Mutating a nanobody against Ferredoxin-6

The target is Ferredoxin-6: MVKINFLDKTDNLKVIEAKEGSSLLDVAKKNNIDLEGSCGGDMLCSTCHVYILSKHLNKLKKQTIEEKEILELANNLKNNSRLACQIKVTKELSGLIFSIA

The starting nanobody, numbered sequentially along its chain: AVQLQASGGGFVQPGGSLRLSCAASGFIDENVRDGWFRQAPGKEREFVSAISLFLGIIYYADSVKGRFTISRDNSKNTVYLQMNSLRAEDTATYYCARQKITPGSSYSDPESYDVWGQGTQVTVSS

Backbone model:
Amino acid sequence: MVKINFLDKTDNLKVIEAKEGSSLLDVAKKNNIDLEGSCGGDMLCSTCHVYILSKHLNKLKKQTIEEKEILELANNLKNNSRLACQIKVTKELSGLIFSIA
Amino acid sequence: AVQLQASGGGFVQPGGSLRLSCAASGFIDENVRDGWFRQAPGKEREFVSAISLFLGIIYYADSVKGRFTISRDNSKNTVYLQMNSLRAEDTATYYCARQKITPGSSYSDPESYDVWGQGTQVTVSS
Repeated sequence: MVKINFLDKTDNLKVIEAKEGSSLLDVAKKNNIDLEGSCGGDMLCSTCHVYILSKHLNKLKKQTIEEKEILELANNLKNNSRLACQIKVTKELSGLIFSIA
Repeated sequence: AVQLQASGGGFVQPGGSLRLSCAASGFIDENVRDGWFRQAPGKEREFVSAISLFLGIIYYADSVKGRFTISRDNSKNTVYLQMNSLRAEDTATYYCARQKITPGSSYSDPESYDVWGQGTQVTVSS
């Protein structure tokens, strides 16, 4: 199990447990975080849009061109935007901080 | 280690304005709040304002709402406190401080802040 940090919109930090190999979307749903994922993680929509703390971005696998294209449909796109369904939890992501976009 | 340098204090008449700066040096983690506190002689240190770096959430003490504005320039790693409509009771030494955000941290509790700048004096008098 890996510890992931969720920062909510009131600036409160929650520590959640994540199984390695799970998507960040699945982890969020298991922990009752209100993150959408209408397309079930197939990169058909941008509803699982999250922000990742900038210093943790280099620990993620490189974005595919598909992910970048889908993210351009999202509101409030930033340099640290990712799709939660495309982030696989690894040991290197211990202490990752994310928030709902 | 992070170091904080507060500046911009001075002498001003009631109704006047001052802008305080808090420049941060060293490695800057986004998972922090930067805050302003003040302490008048014979009084305990009082929360004034804070801003979180990642989400930009802003907090004010009730006594300063509508008169003070906190802001941040990320390119300079500097937090500002614009103080307008100053009153005699705003006279104090002003300190900037930084806290790491944890599940138990409080934005208004000085005990939750682990890095402190040196104070800058603000004096409001006729």

All structures and binding changes described here are computational predictions, not experimental observations.

Trial 1. Does the F54L and P103A variant improve binding to the target?

Result: No, predicted binding weakens, and the starting design remains the template. The binder's Phe54, in CDR2, lies against the target's Leu7, Tyr51, Ile52, Leu53 and Ile97, while Pro103, in CDR3, rests on target Leu13. The variant cannot be placed reliably. Both new side chains are smaller and may cover this hydrophobic surface less well, though either could be responsible.

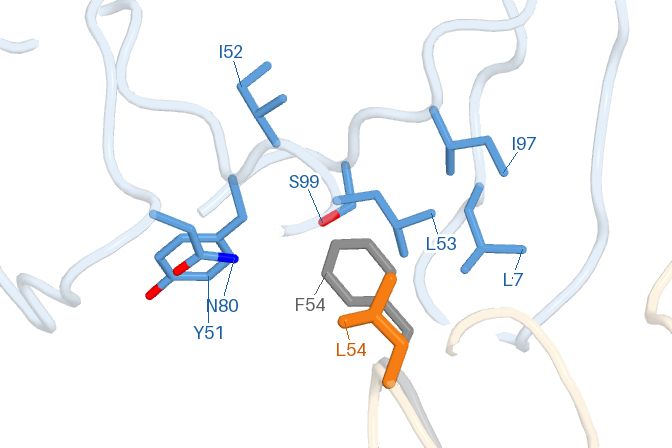
F54L, overlaid on the template's pose near target Leu7, Tyr51, Leu53 and Ile97, with the old side chain gray, the new one orange and target residues blue. Only one of the repeated predictions is pictured each time, with dashes for its possible hydrogen bonds; the text goes by what most predictions agree on, which may be fewer bonds.

Trial 2. Do E30T and R33Y, both in CDR1, hurt binding?

Result: Yes, predicted binding suffers badly. In the template, Glu30 touches target Leu53 and hydrogen bonds to the backbone and side chain of Ser54. Binder Arg33 forms a salt bridge with target Asp11 and also bonds to its backbone. No dependable complex emerges for the variant, perhaps because threonine lacks glutamate's reach and tyrosine lacks arginine's charge.

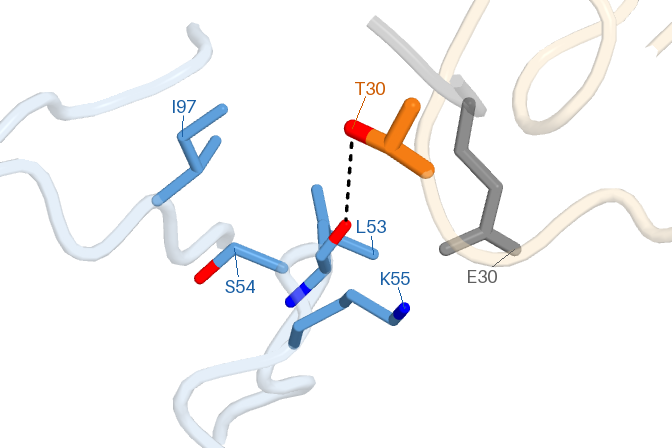
E30T beside target Leu53, Ser54, Lys55 and Ile97.

Trial 3. Suppose S52M and I101H are introduced. What happens to binding?

Result: It is predicted to weaken. The binder's Ser52, in CDR2, hydrogen bonds to target Asp11, while Ile101, in CDR3, only grazes target Leu7, Asp11 and Leu13. Methionine has no hydroxyl to offer the aspartate, which may matter, but the variant's placement is uncertain and the histidine could share the blame.

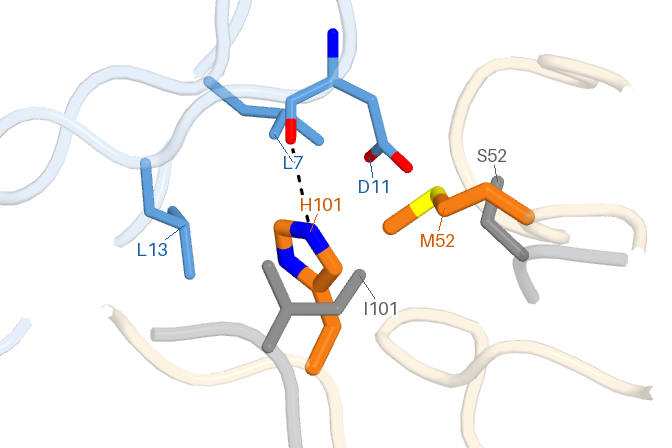
I101H and S52M with target Leu7, Asp11 and Leu13.

Trial 4. Is P103Y alone a favourable change?

Result: No, it is predicted to be strongly unfavourable. Binder Pro103 sits against target Leu13, and with tyrosine there the nanobody has no clear position on the target. The swap adds bulk and frees the loop's backbone, which this particular template may accommodate poorly, but the contacts do not establish a cause.

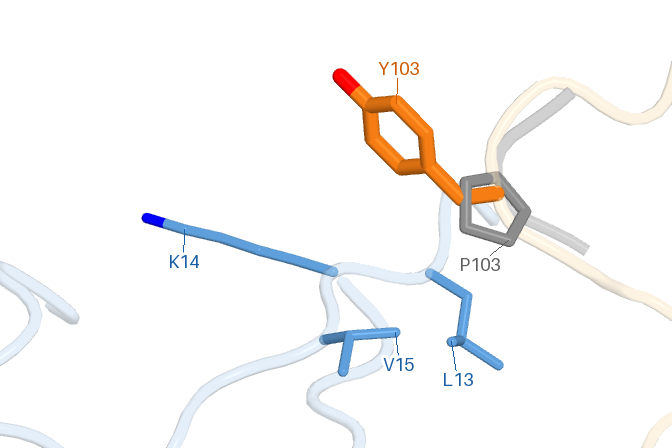
P103Y near target Leu13, Lys14 and Val15.

Trial 5. How does predicted affinity change with Y59L and P103L?

Result: It falls, so the starting design is still the template. The mutations remove the hydrogen bond from Tyr59, in CDR2, to target Asp11 and replace the proline beside target Leu13. Neither leucine can be located with confidence, and their effects cannot be separated.

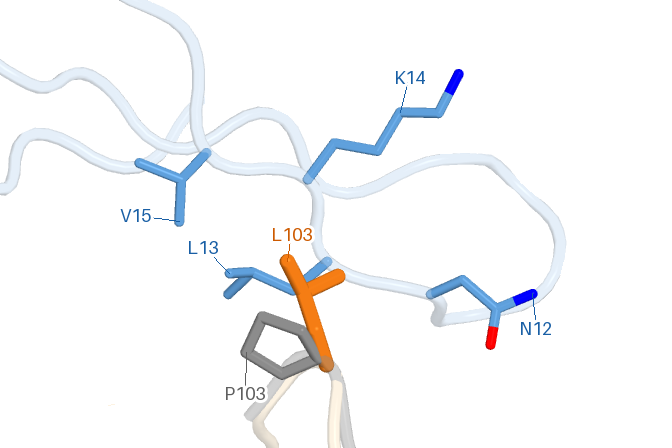
P103L, overlaid on the template's pose, with target Asn12, Leu13, Lys14 and Val15.

Trial 6. Is the D29S and S52T variant an improvement?

Result: No, it is a large predicted regression. The template's Asp29, in CDR1, makes a salt bridge with target Lys55 that neutral serine cannot reproduce. Threonine keeps a hydroxyl at binder position 52, but its extra methyl might disturb the approach to target Asp11. Without a trustworthy model of the complex, both explanations remain guesses.

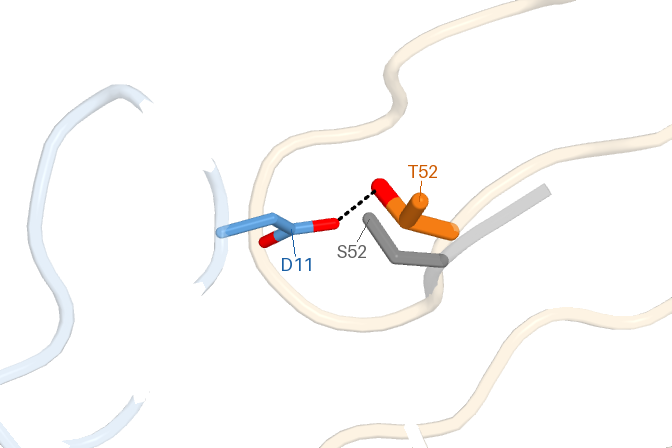
S52T beside target Asp11.

Trial 7. Do N31M and P103Y together hurt binding?

Result: No, they are predicted to help, and this variant becomes the template. In CDR1, Asn31 touches only target Ile97, whereas Met31 also reaches Leu7, Leu13 and Leu53. A flexible, nonpolar side chain seems well suited to that patch. Binder Tyr103 keeps the contact with target Leu13, adds Val15 and hydrogen bonds to Asn5. Elsewhere, binder Asp29 loses its salt bridge to target Lys55.

Since P103Y alone fares so poorly, N31M evidently makes the difference, perhaps by anchoring the nanobody well enough to accommodate the tyrosine.

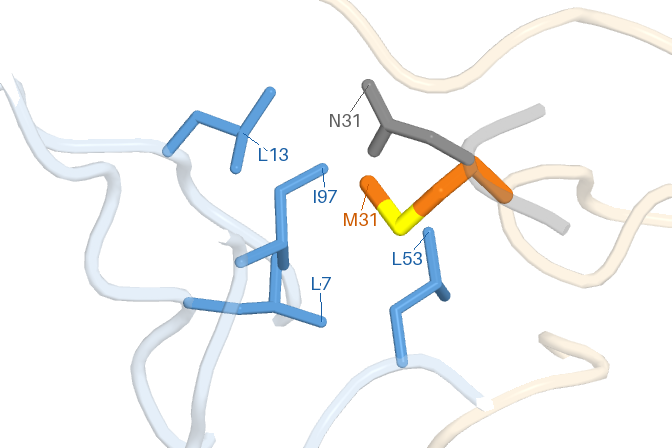
N31M among target Leu7, Leu13, Leu53 and Ile97.

Trial 8. What happens if E30L and S52Y are added to this template?

Result: Binding is expected to weaken greatly. Leucine cannot make the side-chain hydrogen bonds that link binder Glu30 to target Ser54. Tyrosine carries its hydroxyl much farther out than binder Ser52 does, so it may crowd target Asp11. These are inferences from the template, as the variant has no reliable binding arrangement.

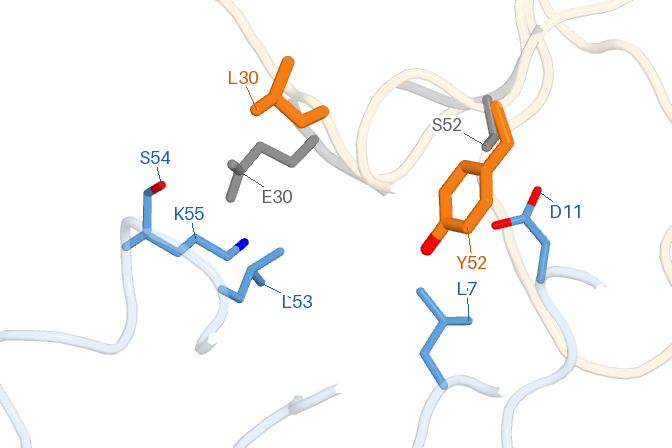
E30L and S52Y, overlaid on the template's pose, with target Asp11, Leu53 and Ser54.

Trial 9. Are L55I and Y59F, both in CDR2, favourable for binding?

Result: No, the prediction is unfavourable. Binder Leu55 touches target Leu7 and Ser99, but isoleucine keeps only Leu7. Binder Tyr59 hydrogen bonds to target Asp11 and the Thr10 backbone, whereas phenylalanine merely leans on Asp11. The bond from binder Ser52 to Asp11 disappears too. The cost may come from reduced packing, or from leaving a nonpolar ring against a charged group with fewer partners.

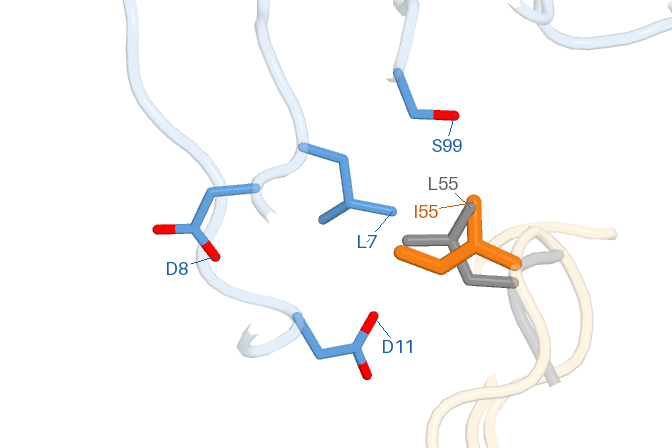
L55I near target Leu7, Asp8, Asp11 and Ser99.

Trial 10. What do I57V and Y103P do to predicted affinity?

Result: It holds about steady, and the template is kept. In CDR2, Ile57 touches target Lys9 and Asp11, while the shorter valine reaches only Asp11. Restoring proline at binder position 103 gives up target Asn5 and Val15 and leaves just a brush with Leu13. Unless the mutations offset each other, the tyrosine's extra contacts seem to add little once Met31 is present.

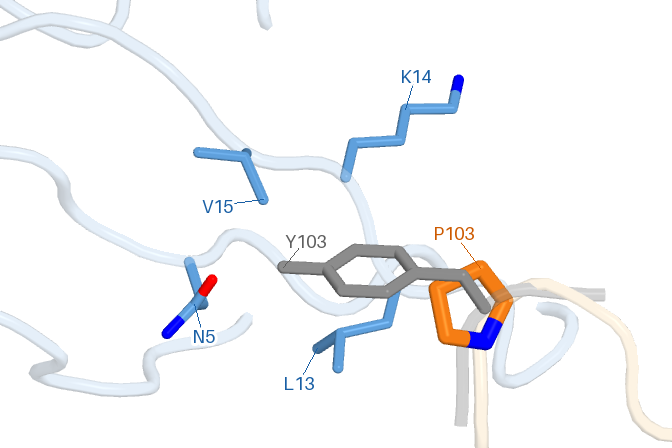
Y103P with target Asn5, Leu13, Lys14 and Val15.

Trial 11. Does Y59I represent an improvement in binding?

Result: Yes, a predicted improvement, and it joins the template. Binder Tyr59 hydrogen bonds to target Thr10 and Asp11, but Ile59 makes no lasting contact with the target. Binder Arg33 also loses its bond to the Asp11 backbone, though the salt bridge survives.

The contacts do not explain this gain. Isoleucine might suit the nanobody's local structure. Leucine and phenylalanine here each came with another mutation, so neither offers a clean comparison.

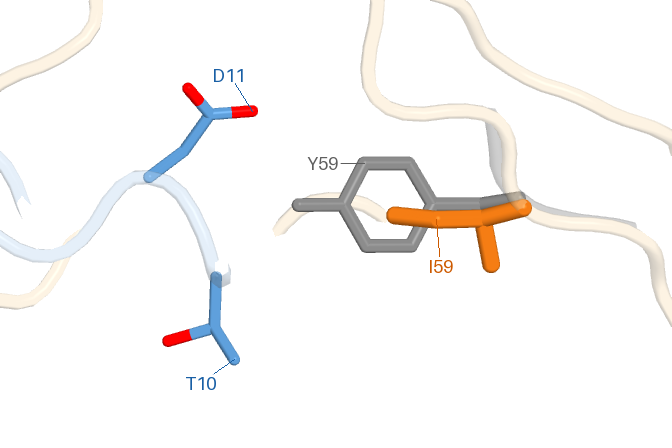
Y59I with target Thr10 and Asp11.

Trial 12. Do R33G and S52N harm binding?

Result: Yes, predicted binding drops sharply. Both binder positions hold target Asp11, Arg33 through a salt bridge and Ser52 through a hydrogen bond. Glycine removes the charged side chain altogether, and asparagine changes the size and geometry of the donor. The variant cannot be positioned reliably, plausibly because that grip is gone.

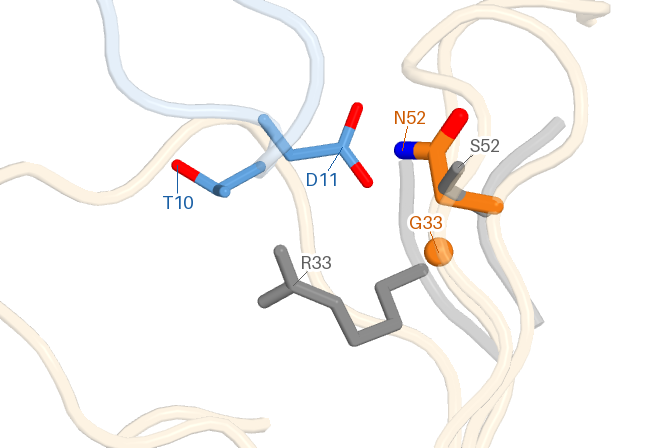
R33G and S52N, overlaid on the template's pose, beside target Thr10 and Asp11.

Trial 13. Suppose R33K is introduced alone. How does binding respond?

Result: It is predicted to become far weaker. Binder Arg33 pairs with target Asp11, and although lysine keeps the positive charge, it yields no convincing complex. Charge alone therefore seems insufficient. The aspartate probably needs arginine's longer reach or its flat guanidinium group, which matches a carboxylate well.

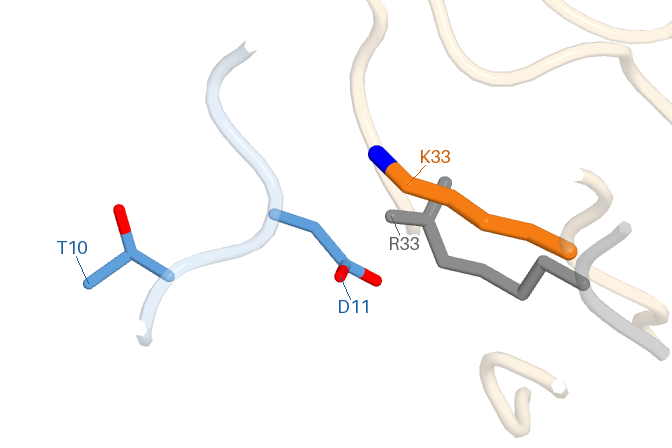
R33K near target Thr10 and Asp11.

Trial 14. Is I101K a favourable mutation?

Result: No, it is computed to be highly unfavourable. Binder Ile101 now rests against target Asp11, so a lysine might seem to offer another salt bridge, yet the variant has no well-defined placement. One possibility is that the new charge is repelled by binder Arg33, which already engages that aspartate. Another is that it sits poorly near the hydrophobic target Leu7.

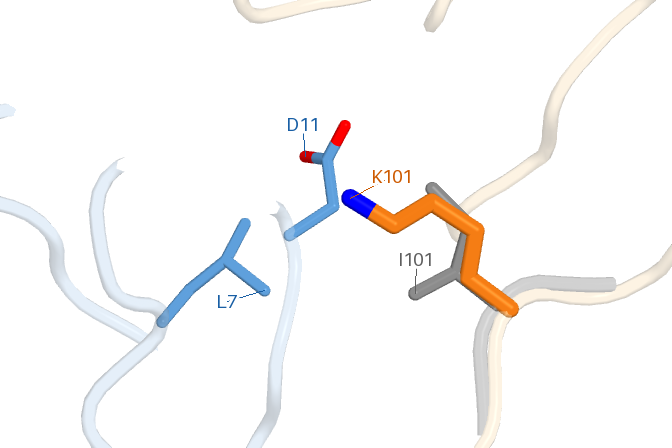
I101K, overlaid on the template's pose, with target Leu7 and Asp11.

Trial 15. How does predicted affinity respond to F54W and Y103T?

Result: It falls. Binder Trp54 keeps the phenylalanine's contacts with target Leu7, Tyr51, Ile52 and Leu53, and adds Ile97, Phe98 and Ser99. Binder Thr103 retains target Leu13 but loses Asn5 and Val15. The larger ring may fit awkwardly despite touching more of the target, or threonine may suit CDR3 poorly. This pair cannot tell us which.

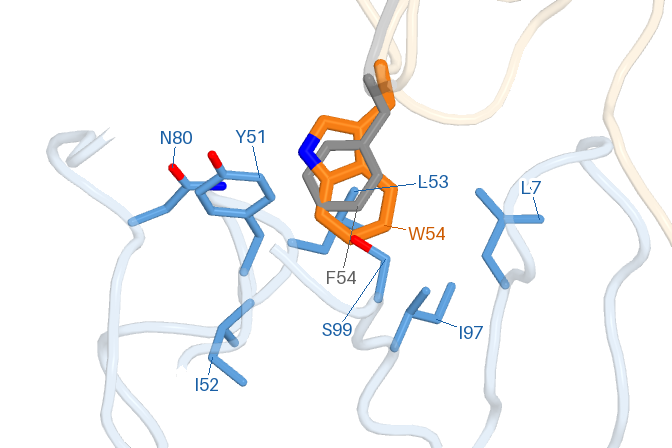
F54W among target Leu7, Tyr51, Ile52, Leu53, Ile97 and Ser99.

Trial 16. Does the I57Y and S106G variant improve on the template?

Result: Yes, predicted binding improves, and both mutations are kept. Binder Ile57 touches target Lys9 and Asp11, while Tyr57 lies against Thr10 and Asp11, where its broad ring may cover the surface better. Position 106, in CDR3, has no persistent target contact as either serine or glycine. Glycine could still help by changing the loop's shape, so neither mutation earns the credit alone.

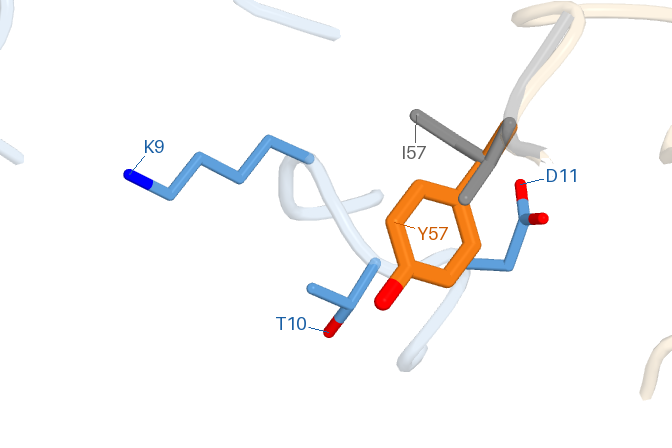
I57Y beside target Lys9, Thr10 and Asp11.

The best design overall carries N31M, I57Y, Y59I, P103Y and S106G. Its interface is modelled with confidence, and it is predicted to bind far better than the starting nanobody.

Its sequence is: AVQLQASGGGFVQPGGSLRLSCAASGFIDEMVRDGWFRQAPGKEREFVSAISLFLGYIIYADSVKGRFTISRDNSKNTVYLQMNSLRAEDTATYYCARQKITYGSGYSDPESYDVWGQGTQVTVSS

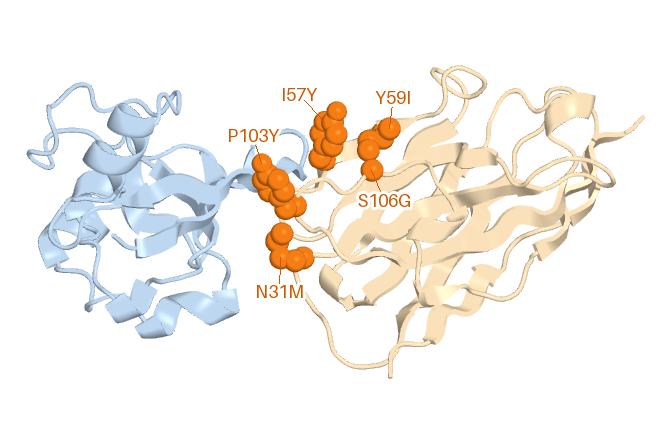
The final complex, with the target pale blue, the binder pale orange and the side chains that differ from the start as orange spheres.

For Ferredoxin-6, the predictions favour a binder that covers the hydrophobic patch around target Leu7, Leu13, Leu53 and Ile97. A long, nonpolar methionine at binder position 31 has the clearest support, alongside aromatic Phe54 and aliphatic Leu55. Variants with a smaller or larger side chain at 54 fare worse, though each carries a second mutation.

They also favour precise polar partners. Target Asp11 appears to want arginine specifically at binder position 33 and a small hydroxyl at 52, while binder Glu30 holds target Ser54. The evidence for binder positions 30 and 52 comes only from paired mutations. Around Asp11, the preferred binder has Tyr57 and Ile101 for packing, and isoleucine at 59 even at the cost of hydrogen bonds. Binder Tyr103, which ends up resting on target Leu13 alone, looks dispensable.

The predictions argue against lysine at 33 or 101, tyrosine at 103 without Met31, and probably anything bulkier than serine at 52. They also caution against judging a mutation by its added contacts alone.